# Designing a nanobody against an Amycolatopsis nuclease family protein

The target is a PD-(D/E)XK nuclease family protein from Amycolatopsis.

Target sequence: MTAGTAATADAITGLLTGYTFTWTNEGELAGQLAAVLSAAGIDVRREARLGPRCRIDLLTGRVGIEVKVKGTAEDVARQLQRYAATGAVDELVLATTRAAHRDMPAELGGVPVTVAYLVHLA

Starting nanobody, numbered sequentially along the chain: QVQLVESGGGLVQAGGSLRLSCAASGRGFRILIMGWFRQAPGKERDIVAAISARGSDTYYADSVKGRFTISRDNAKNTVYLQMNSLKPEDTAVYYCNAESVDTRTRTISSSWGQGTQVTVSS

Folding the sequences together gives this model.
Amino acid sequence: MTAGTAATADAITGLLTGYTFTWTNEGELAGQLAAVLSAAGIDVRREARLGPRCRIDLLTGRVGIEVKVKGTAEDVARQLQRYAATGAVDELVLATTRAAHRDMPAELGGVPVTVAYLVHLA
Amino acid sequence: QVQLVESGGGLVQAGGSLRLSCAASGRGFRILIMGWFRQAPGKERDIVAAISARGSDTYYADSVKGRFTISRDNAKNTVYLQMNSLKPEDTAVYYCNAESVDTRTRTISSSWGQGTQVTVSS
């Protein structure tokens, strides 16, 4: 596991999928993910602004992490496309509790997308 | 589960200082991060500051940088928020938060204190 300055999307996904989460809402889940990343030595910013009217749940270096507990794959893809268009990220991680989101395209707007399908207890 | 008890709130004049404390208790868990959130009437609960279990990694919201300092005393299992140069805009209920992991199941949980009122008069 690479820790410290810049973690890859694959490293982040591997780390997150090693835990079970107990969130009551999307904001709480984002906080739990931030705690796991911080404990692993990954510097993460919450509610990071990528551009005008464009804010992502978590950002570490140039890897953006969006947390989803609901919504269609199409709506989520559209949102990730907006993030990619900002030029602020080199990789995107979709941290999701929805199995349907696993069908996300592997690249949106020239930015690789990795799906971290999370284990959760509602 | 982790139990959190806040103290140290109160009424203070603008420009003044307060120190909040939050004591954590419980067994069978490892705290990954602790922090402070605040909620003004009619507003969402927002992060103020957070500190890793080791005490070396800290986060501050932009609105409090340079004025607030989060610290941790591991011997007492307590986190503190030193609030200096207080402004009327800092008026809110302040909540202690912990993200912890059950050491047997690797399950992440969020815990919250009861809240302590901070009122800054102009």

All structures and binding changes here come from computer modelling, and none is measured.

## CDR3 along the target's loop and helix

What happens when the starting design, our first template, receives p.Thr107Asp in CDR3?

Result: The predicted effect is strongly negative. Binder Thr107 rests against target Thr20, whereas the mutant cannot be placed reliably on the target. Its neighbours on both sides form backbone hydrogen bonds with that target loop, and aspartate, which is poorly suited to extended strands, may unsettle the pairing.

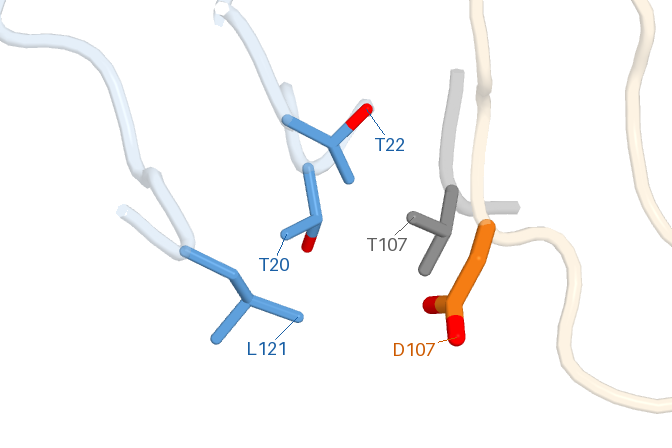
Binder p.Thr107Asp is overlaid on the template's pose, with the old side chain gray, the new one orange, and target Thr20, Thr22 and Leu121 blue. Throughout, dashed lines are the polar contacts of just the one model drawn; only those that persist from model to model count as bonds in the text.

How does CDR3 respond to p.Ile108Arg with p.Ser109Thr?

Result: The modelled interface deteriorates sharply, and no dependable pose emerges. Binder Ile108 nestles among target Tyr19, Phe21, Gln32 and Val36 while its backbone pairs with Thr20 and Thr22. Binder Ser109 only grazes target Thr22 and Gln32. A charge in that largely hydrophobic site is the likelier problem, although the substitutions are not tested separately.

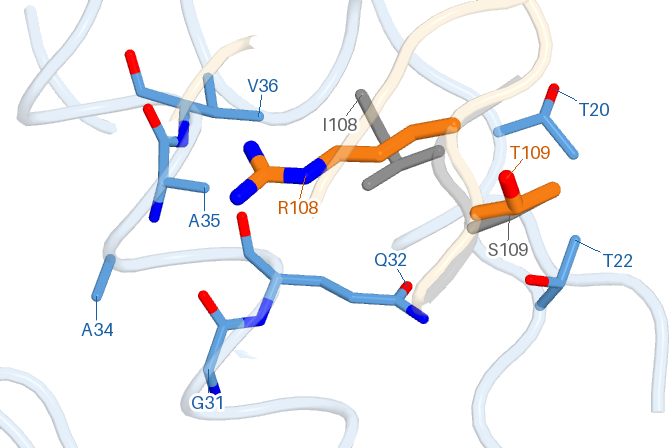
Binder p.Ile108Arg and p.Ser109Thr are overlaid on the template's pose near target Thr20, Thr22, Gln32 and Val36.

What about p.Glu99Phe with p.Ile108Pro, also in CDR3?

Result: The pair is predicted to be highly damaging, leaving the binding mode uncertain. Binder Glu99 lies against Gly31, Gln32 and Ala35 of the target helix, where a rigid ring may not fit. Proline lacks an amide hydrogen and could interrupt the backbone pairing at 108. Either change could be responsible.

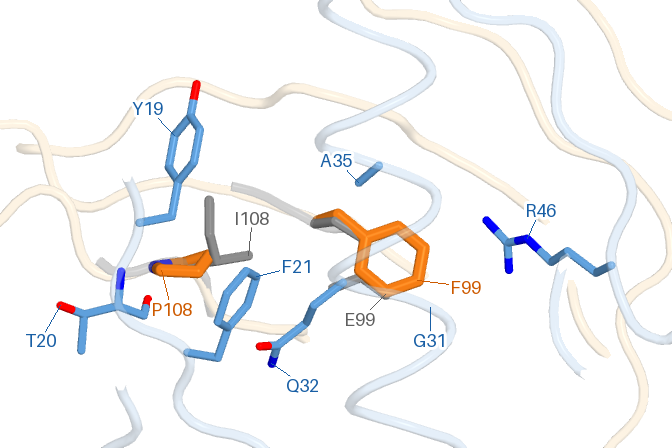
Binder p.Glu99Phe and p.Ile108Pro are overlaid on the template's pose near target Tyr19, Thr20, Gln32 and Ala35.

## CDR1, CDR2 and CDR3 around the helix

How do p.Ile33Met in CDR1 and p.Ser110Lys in CDR3 fare together?

Result: Predicted affinity is lower. Binder residue 33 shifts its contact from target Ala35 to Ala34. Binder Ser110 touches target Glu28 and hydrogen-bonds to Gln32, whereas lysine forms a salt bridge with Glu28. That bridge apparently cannot repay the losses, which include binder Trp112's hydrogen bond to Glu28, Ile108's backbone pairing with target Thr22, and Glu99's contact with target Gly31.

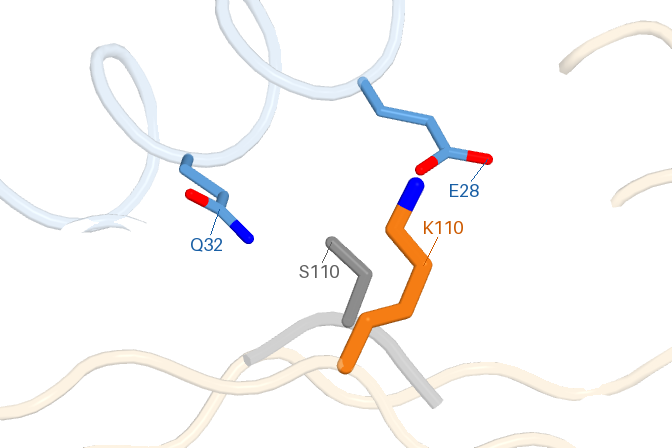
Binder p.Ser110Lys appears beside target Glu28 and Gln32.

What does shortening a CDR3 side chain with p.Val101Ala do?

Result: It is predicted to be tolerated, with no clear gain, so the template keeps valine. Binder Val101 touches target Tyr19, while alanine makes no lasting contact, suggesting that this interaction contributes little.

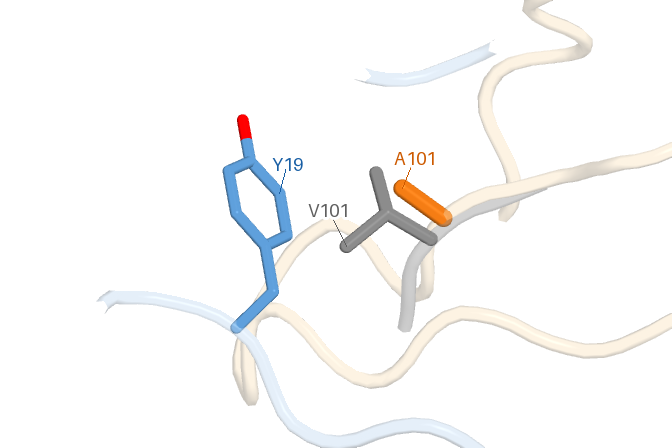
Binder p.Val101Ala appears beside target Tyr19.

And what does p.Leu32Val do in CDR1?

Result: Predicted affinity is about the same, and leucine stays. Binder Leu32 covers target Ala35, Val36 and Ala39; valine exchanges Val36 for Ser38, and the pose shifts. Binder Ile33 and Tyr59 gain contacts with target Ala34 and Arg46 respectively, and binder Arg45 forms a salt bridge with target Glu28. Meanwhile, binder Glu99 leaves target Gly31, and binder Arg106 loses its hydrogen bonds to target Gly18 and Thr20. Gains and losses seem to cancel.

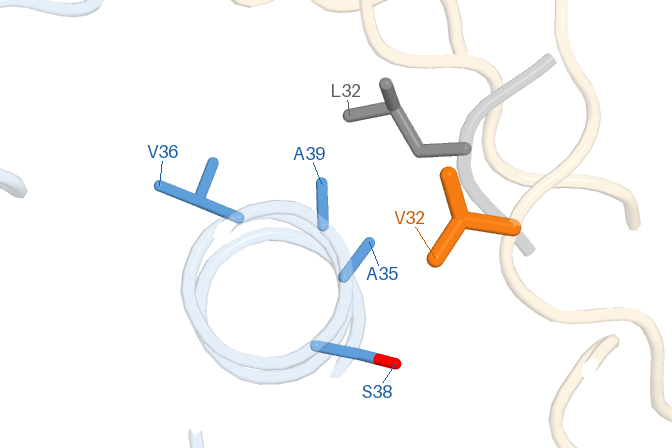
Binder p.Leu32Val is shown with target Ala35, Val36, Ser38 and Ala39.

What follows from p.Ser52Arg in CDR2 with p.Thr107Gln in CDR3?

Result: The predicted effect is roughly neutral, and neither is kept. Binder Ser52 only brushes target Ser38, whereas arginine lies against it and hydrogen-bonds to its backbone. Binder residue 107 moves from target Thr20 to Thr22. An uncharged polar residue thus seems acceptable at 107, though the arginine could be masking a cost.

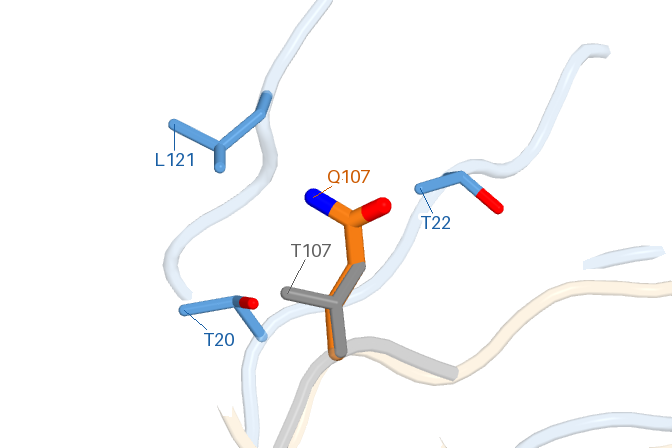
Binder p.Thr107Gln is shown with target Thr20, Thr22 and Leu121.

## CDR3 beside target Gln32

How does an aromatic ring, introduced by p.Ile108Phe, suit the binder?

Result: The mutant underperforms greatly in silico and has no trustworthy pose. Phenylalanine is hydrophobic like isoleucine, but larger and flatter. The site between target Tyr19, Phe21, Gln32 and Val36 therefore appears to select for shape as well as hydrophobicity.

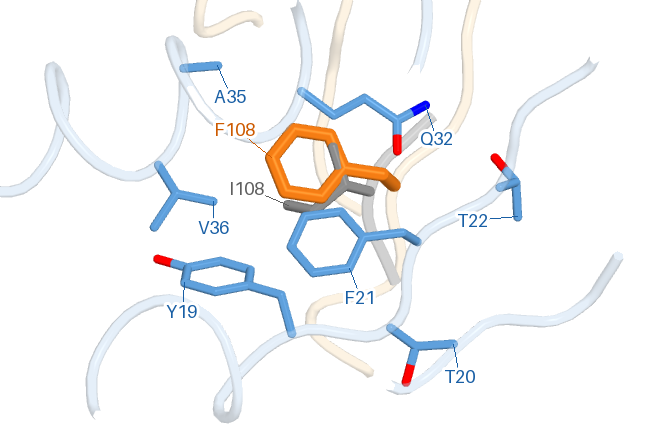
Binder p.Ile108Phe is shown with target Tyr19, Phe21, Gln32 and Val36.

What is the effect of p.Ser110Asn on the binder?

Result: Predicted affinity is far lower. Serine's contacts with target Glu28 and Gln32 give way to an uncertain placement. Asparagine can also form hydrogen bonds, so its greater size or different geometry may be the obstacle.

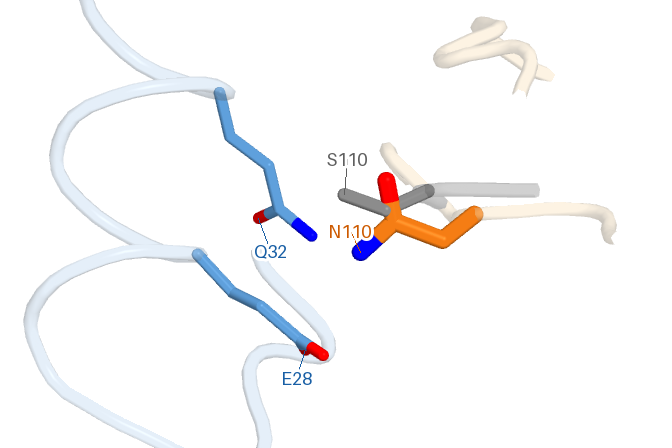
Binder p.Ser110Asn appears beside target Glu28 and Gln32.

How does p.Ser110Asp behave at the same position?

Result: The modelled interface deteriorates. Aspartate keeps the hydrogen bond to target Gln32 but brings a negative charge close to target Glu28. Repulsion may explain why binder Trp112 loses its hydrogen bond to Glu28, and binder Glu99 also parts from Gln32.

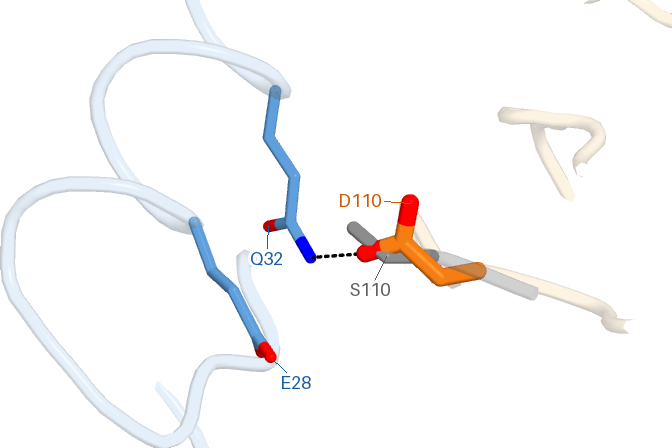
Binder p.Ser110Asp appears beside target Glu28 and Gln32.

## CDR2 and the flanks of the helix

What happens when CDR2 acquires a side chain through p.Gly55Thr?

Result: The mutant outperforms the template in silico and replaces it. Neither glycine nor threonine makes a persistent contact with the target, so the contacts do not explain the gain.

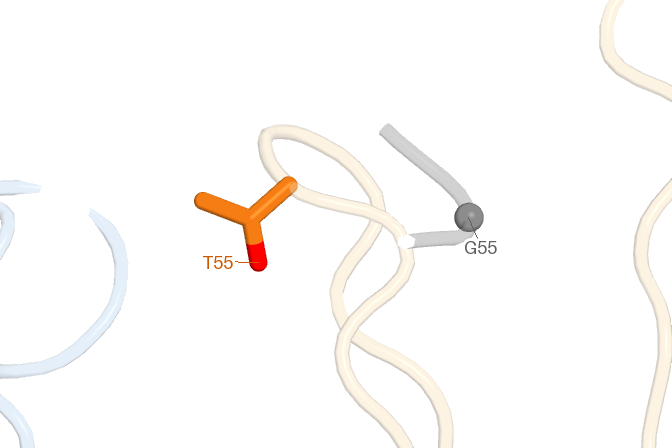
Binder p.Gly55Thr is shown with the old binder overlaid on the new pose and no target residue near enough to draw.

With Thr55 in place, what do p.Arg54Gln in CDR2 and p.Ser110Pro in CDR3 do?

Result: Their predicted effect is strongly negative. Binder Arg54 hydrogen-bonds to the backbone of target Ala39, which glutamine merely touches. Proline gives up serine's hydrogen bond and only skims target Thr22, Glu28 and Gln32. Either lost bond may matter, and a new contact between binder Tyr59 and target Arg46 does not rescue the mutant.

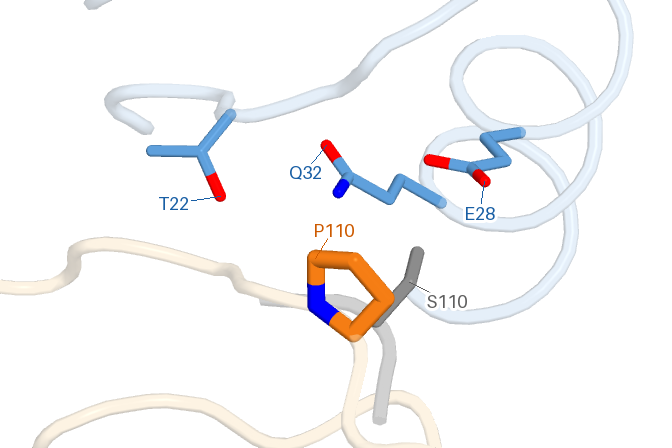
Binder p.Ser110Pro is shown with target Thr22, Glu28 and Gln32.

What comes of p.Phe29Val in CDR1 with p.Asp57Ser in CDR2?

Result: The pair is predicted to be advantageous, and both join the template. Binder residue 29 has no stable target contact before or after. Binder Asp57 has none either, while serine lightly touches target Asp43. Removing a negative charge near that aspartate may help, but neither substitution can be credited alone.

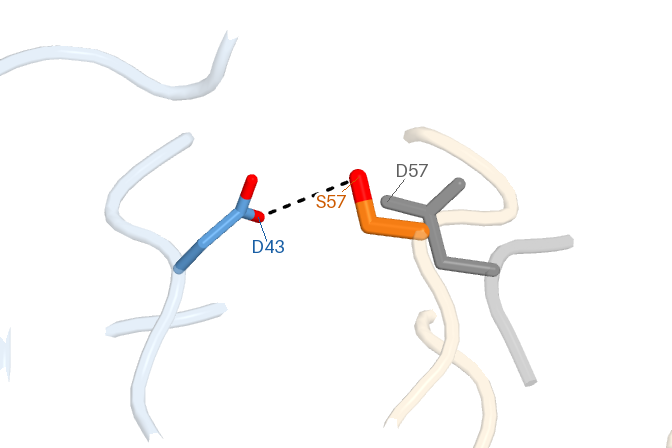
Binder p.Asp57Ser appears beside target Asp43.

How does CDR1 respond to a charge introduced by p.Ile33Glu?

Result: The modelled interface improves, and Glu33 is carried forward. Like isoleucine, it rests on target Ala35, but it also forms a salt bridge with target Arg46. Binder Leu32 gains contact with target Val36, while binder Ser52 loses a hydrogen bond it makes to target Ser38 in the preceding template. Adding a charge pair without giving up the packing plausibly explains the gain.

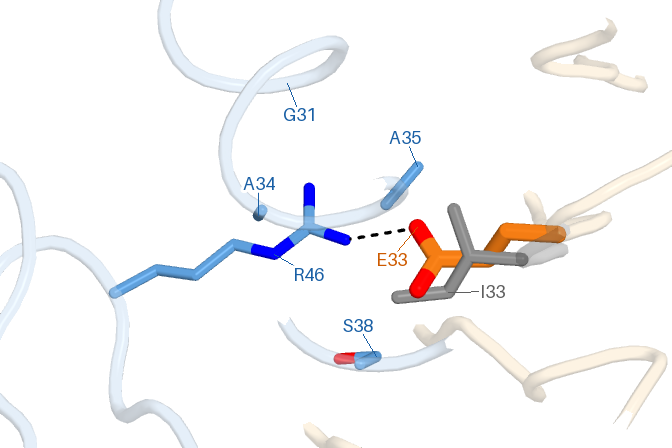
Binder p.Ile33Glu is shown with target Gly31, Ala34, Ala35, Ser38 and Arg46.

## The target's loop and helix ends

What does p.Arg106Asn do in CDR3?

Result: It is predicted to be severely damaging, with no credible pose. Binder Arg106 lies along target Tyr19, hydrogen-bonds to the backbone of Gly18 and pairs its own backbone with that of Thr20. Asparagine is probably too short to reproduce the side-chain contacts.

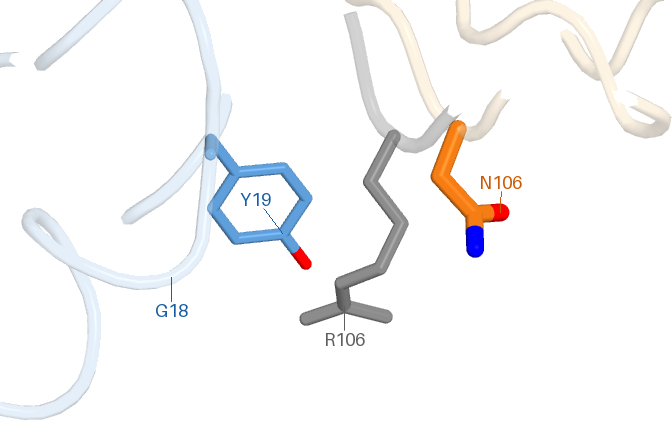
Binder p.Arg106Asn is overlaid on the template's pose near target Gly18 and Tyr19.

How does the neighbouring binder position take p.Thr107Leu?

Result: Predicted affinity is much lower, and the mutant's placement is unreliable. Leucine removes the hydroxyl and beta branching of the threonine that touches target Thr20. Together with the aspartate and glutamine mutants, this suggests a preference for polarity without charge.

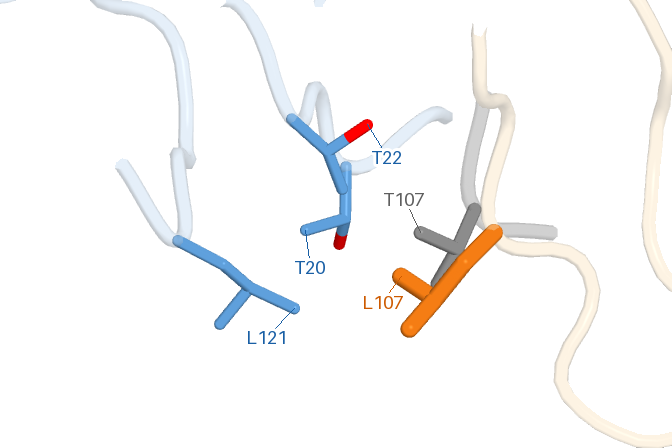
Binder p.Thr107Leu is overlaid on the template's pose near target Thr20, Thr22 and Leu121.

What about p.Arg54His in CDR2 with p.Ser110Tyr in CDR3?

Result: The mutant underperforms by a wide margin in silico, without a convincing pose. Histidine may not reach the backbone of target Ala39 as arginine does, and tyrosine may crowd target Glu28 and Gln32 where serine fits. Their effects cannot be separated.

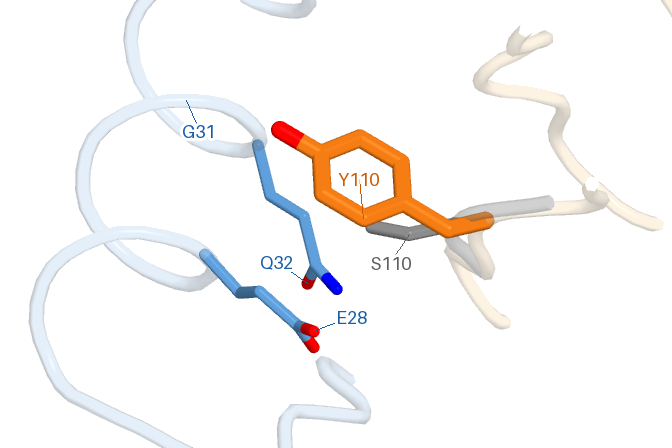
Binder p.Ser110Tyr is shown with target Glu28, Gly31 and Gln32.

## The whole interface

The best design carries p.Phe29Val, p.Ile33Glu, p.Gly55Thr and p.Asp57Ser. It far outperforms the starting nanobody in silico, and its interface is predicted with confidence.

Final sequence: QVQLVESGGGLVQAGGSLRLSCAASGRGVRILEMGWFRQAPGKERDIVAAISARTSSTYYADSVKGRFTISRDNAKNTVYLQMNSLKPEDTAVYYCNAESVDTRTRTISSSWGQGTQVTVSS

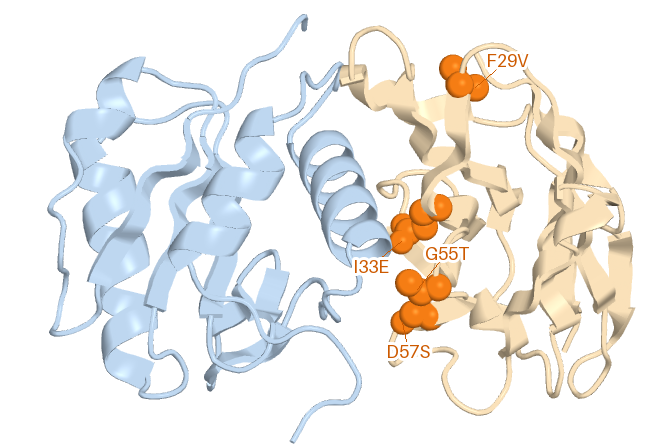
The final complex shows the target in pale blue, the binder in pale orange, and side chains that differ from the start as orange spheres.

The predictions favor a CDR3 whose backbone pairs with the target loop at Thr20 and Thr22. On the binder, they favor long Arg106, an uncharged polar residue at 107, aliphatic Ile108 and small, hydrogen-bonding Ser110. Binder Glu99 and Trp112 add contacts with the target helix, while positions 32 and 101 tolerate smaller hydrophobic side chains.

Around this core, the predictions favor binder Glu33 opposite target Arg46, which binder Ile47 and Tyr59 also touch. They support keeping Thr55 and the Val29 and Ser57 pair, for less certain reasons. Binder Arg54 seems worth retaining beside target Ala39, although it is never changed alone. They argue against shortening Arg106 to asparagine, placing aspartate or leucine at 107, reshaping Ile108, or replacing Ser110 with something larger or charged.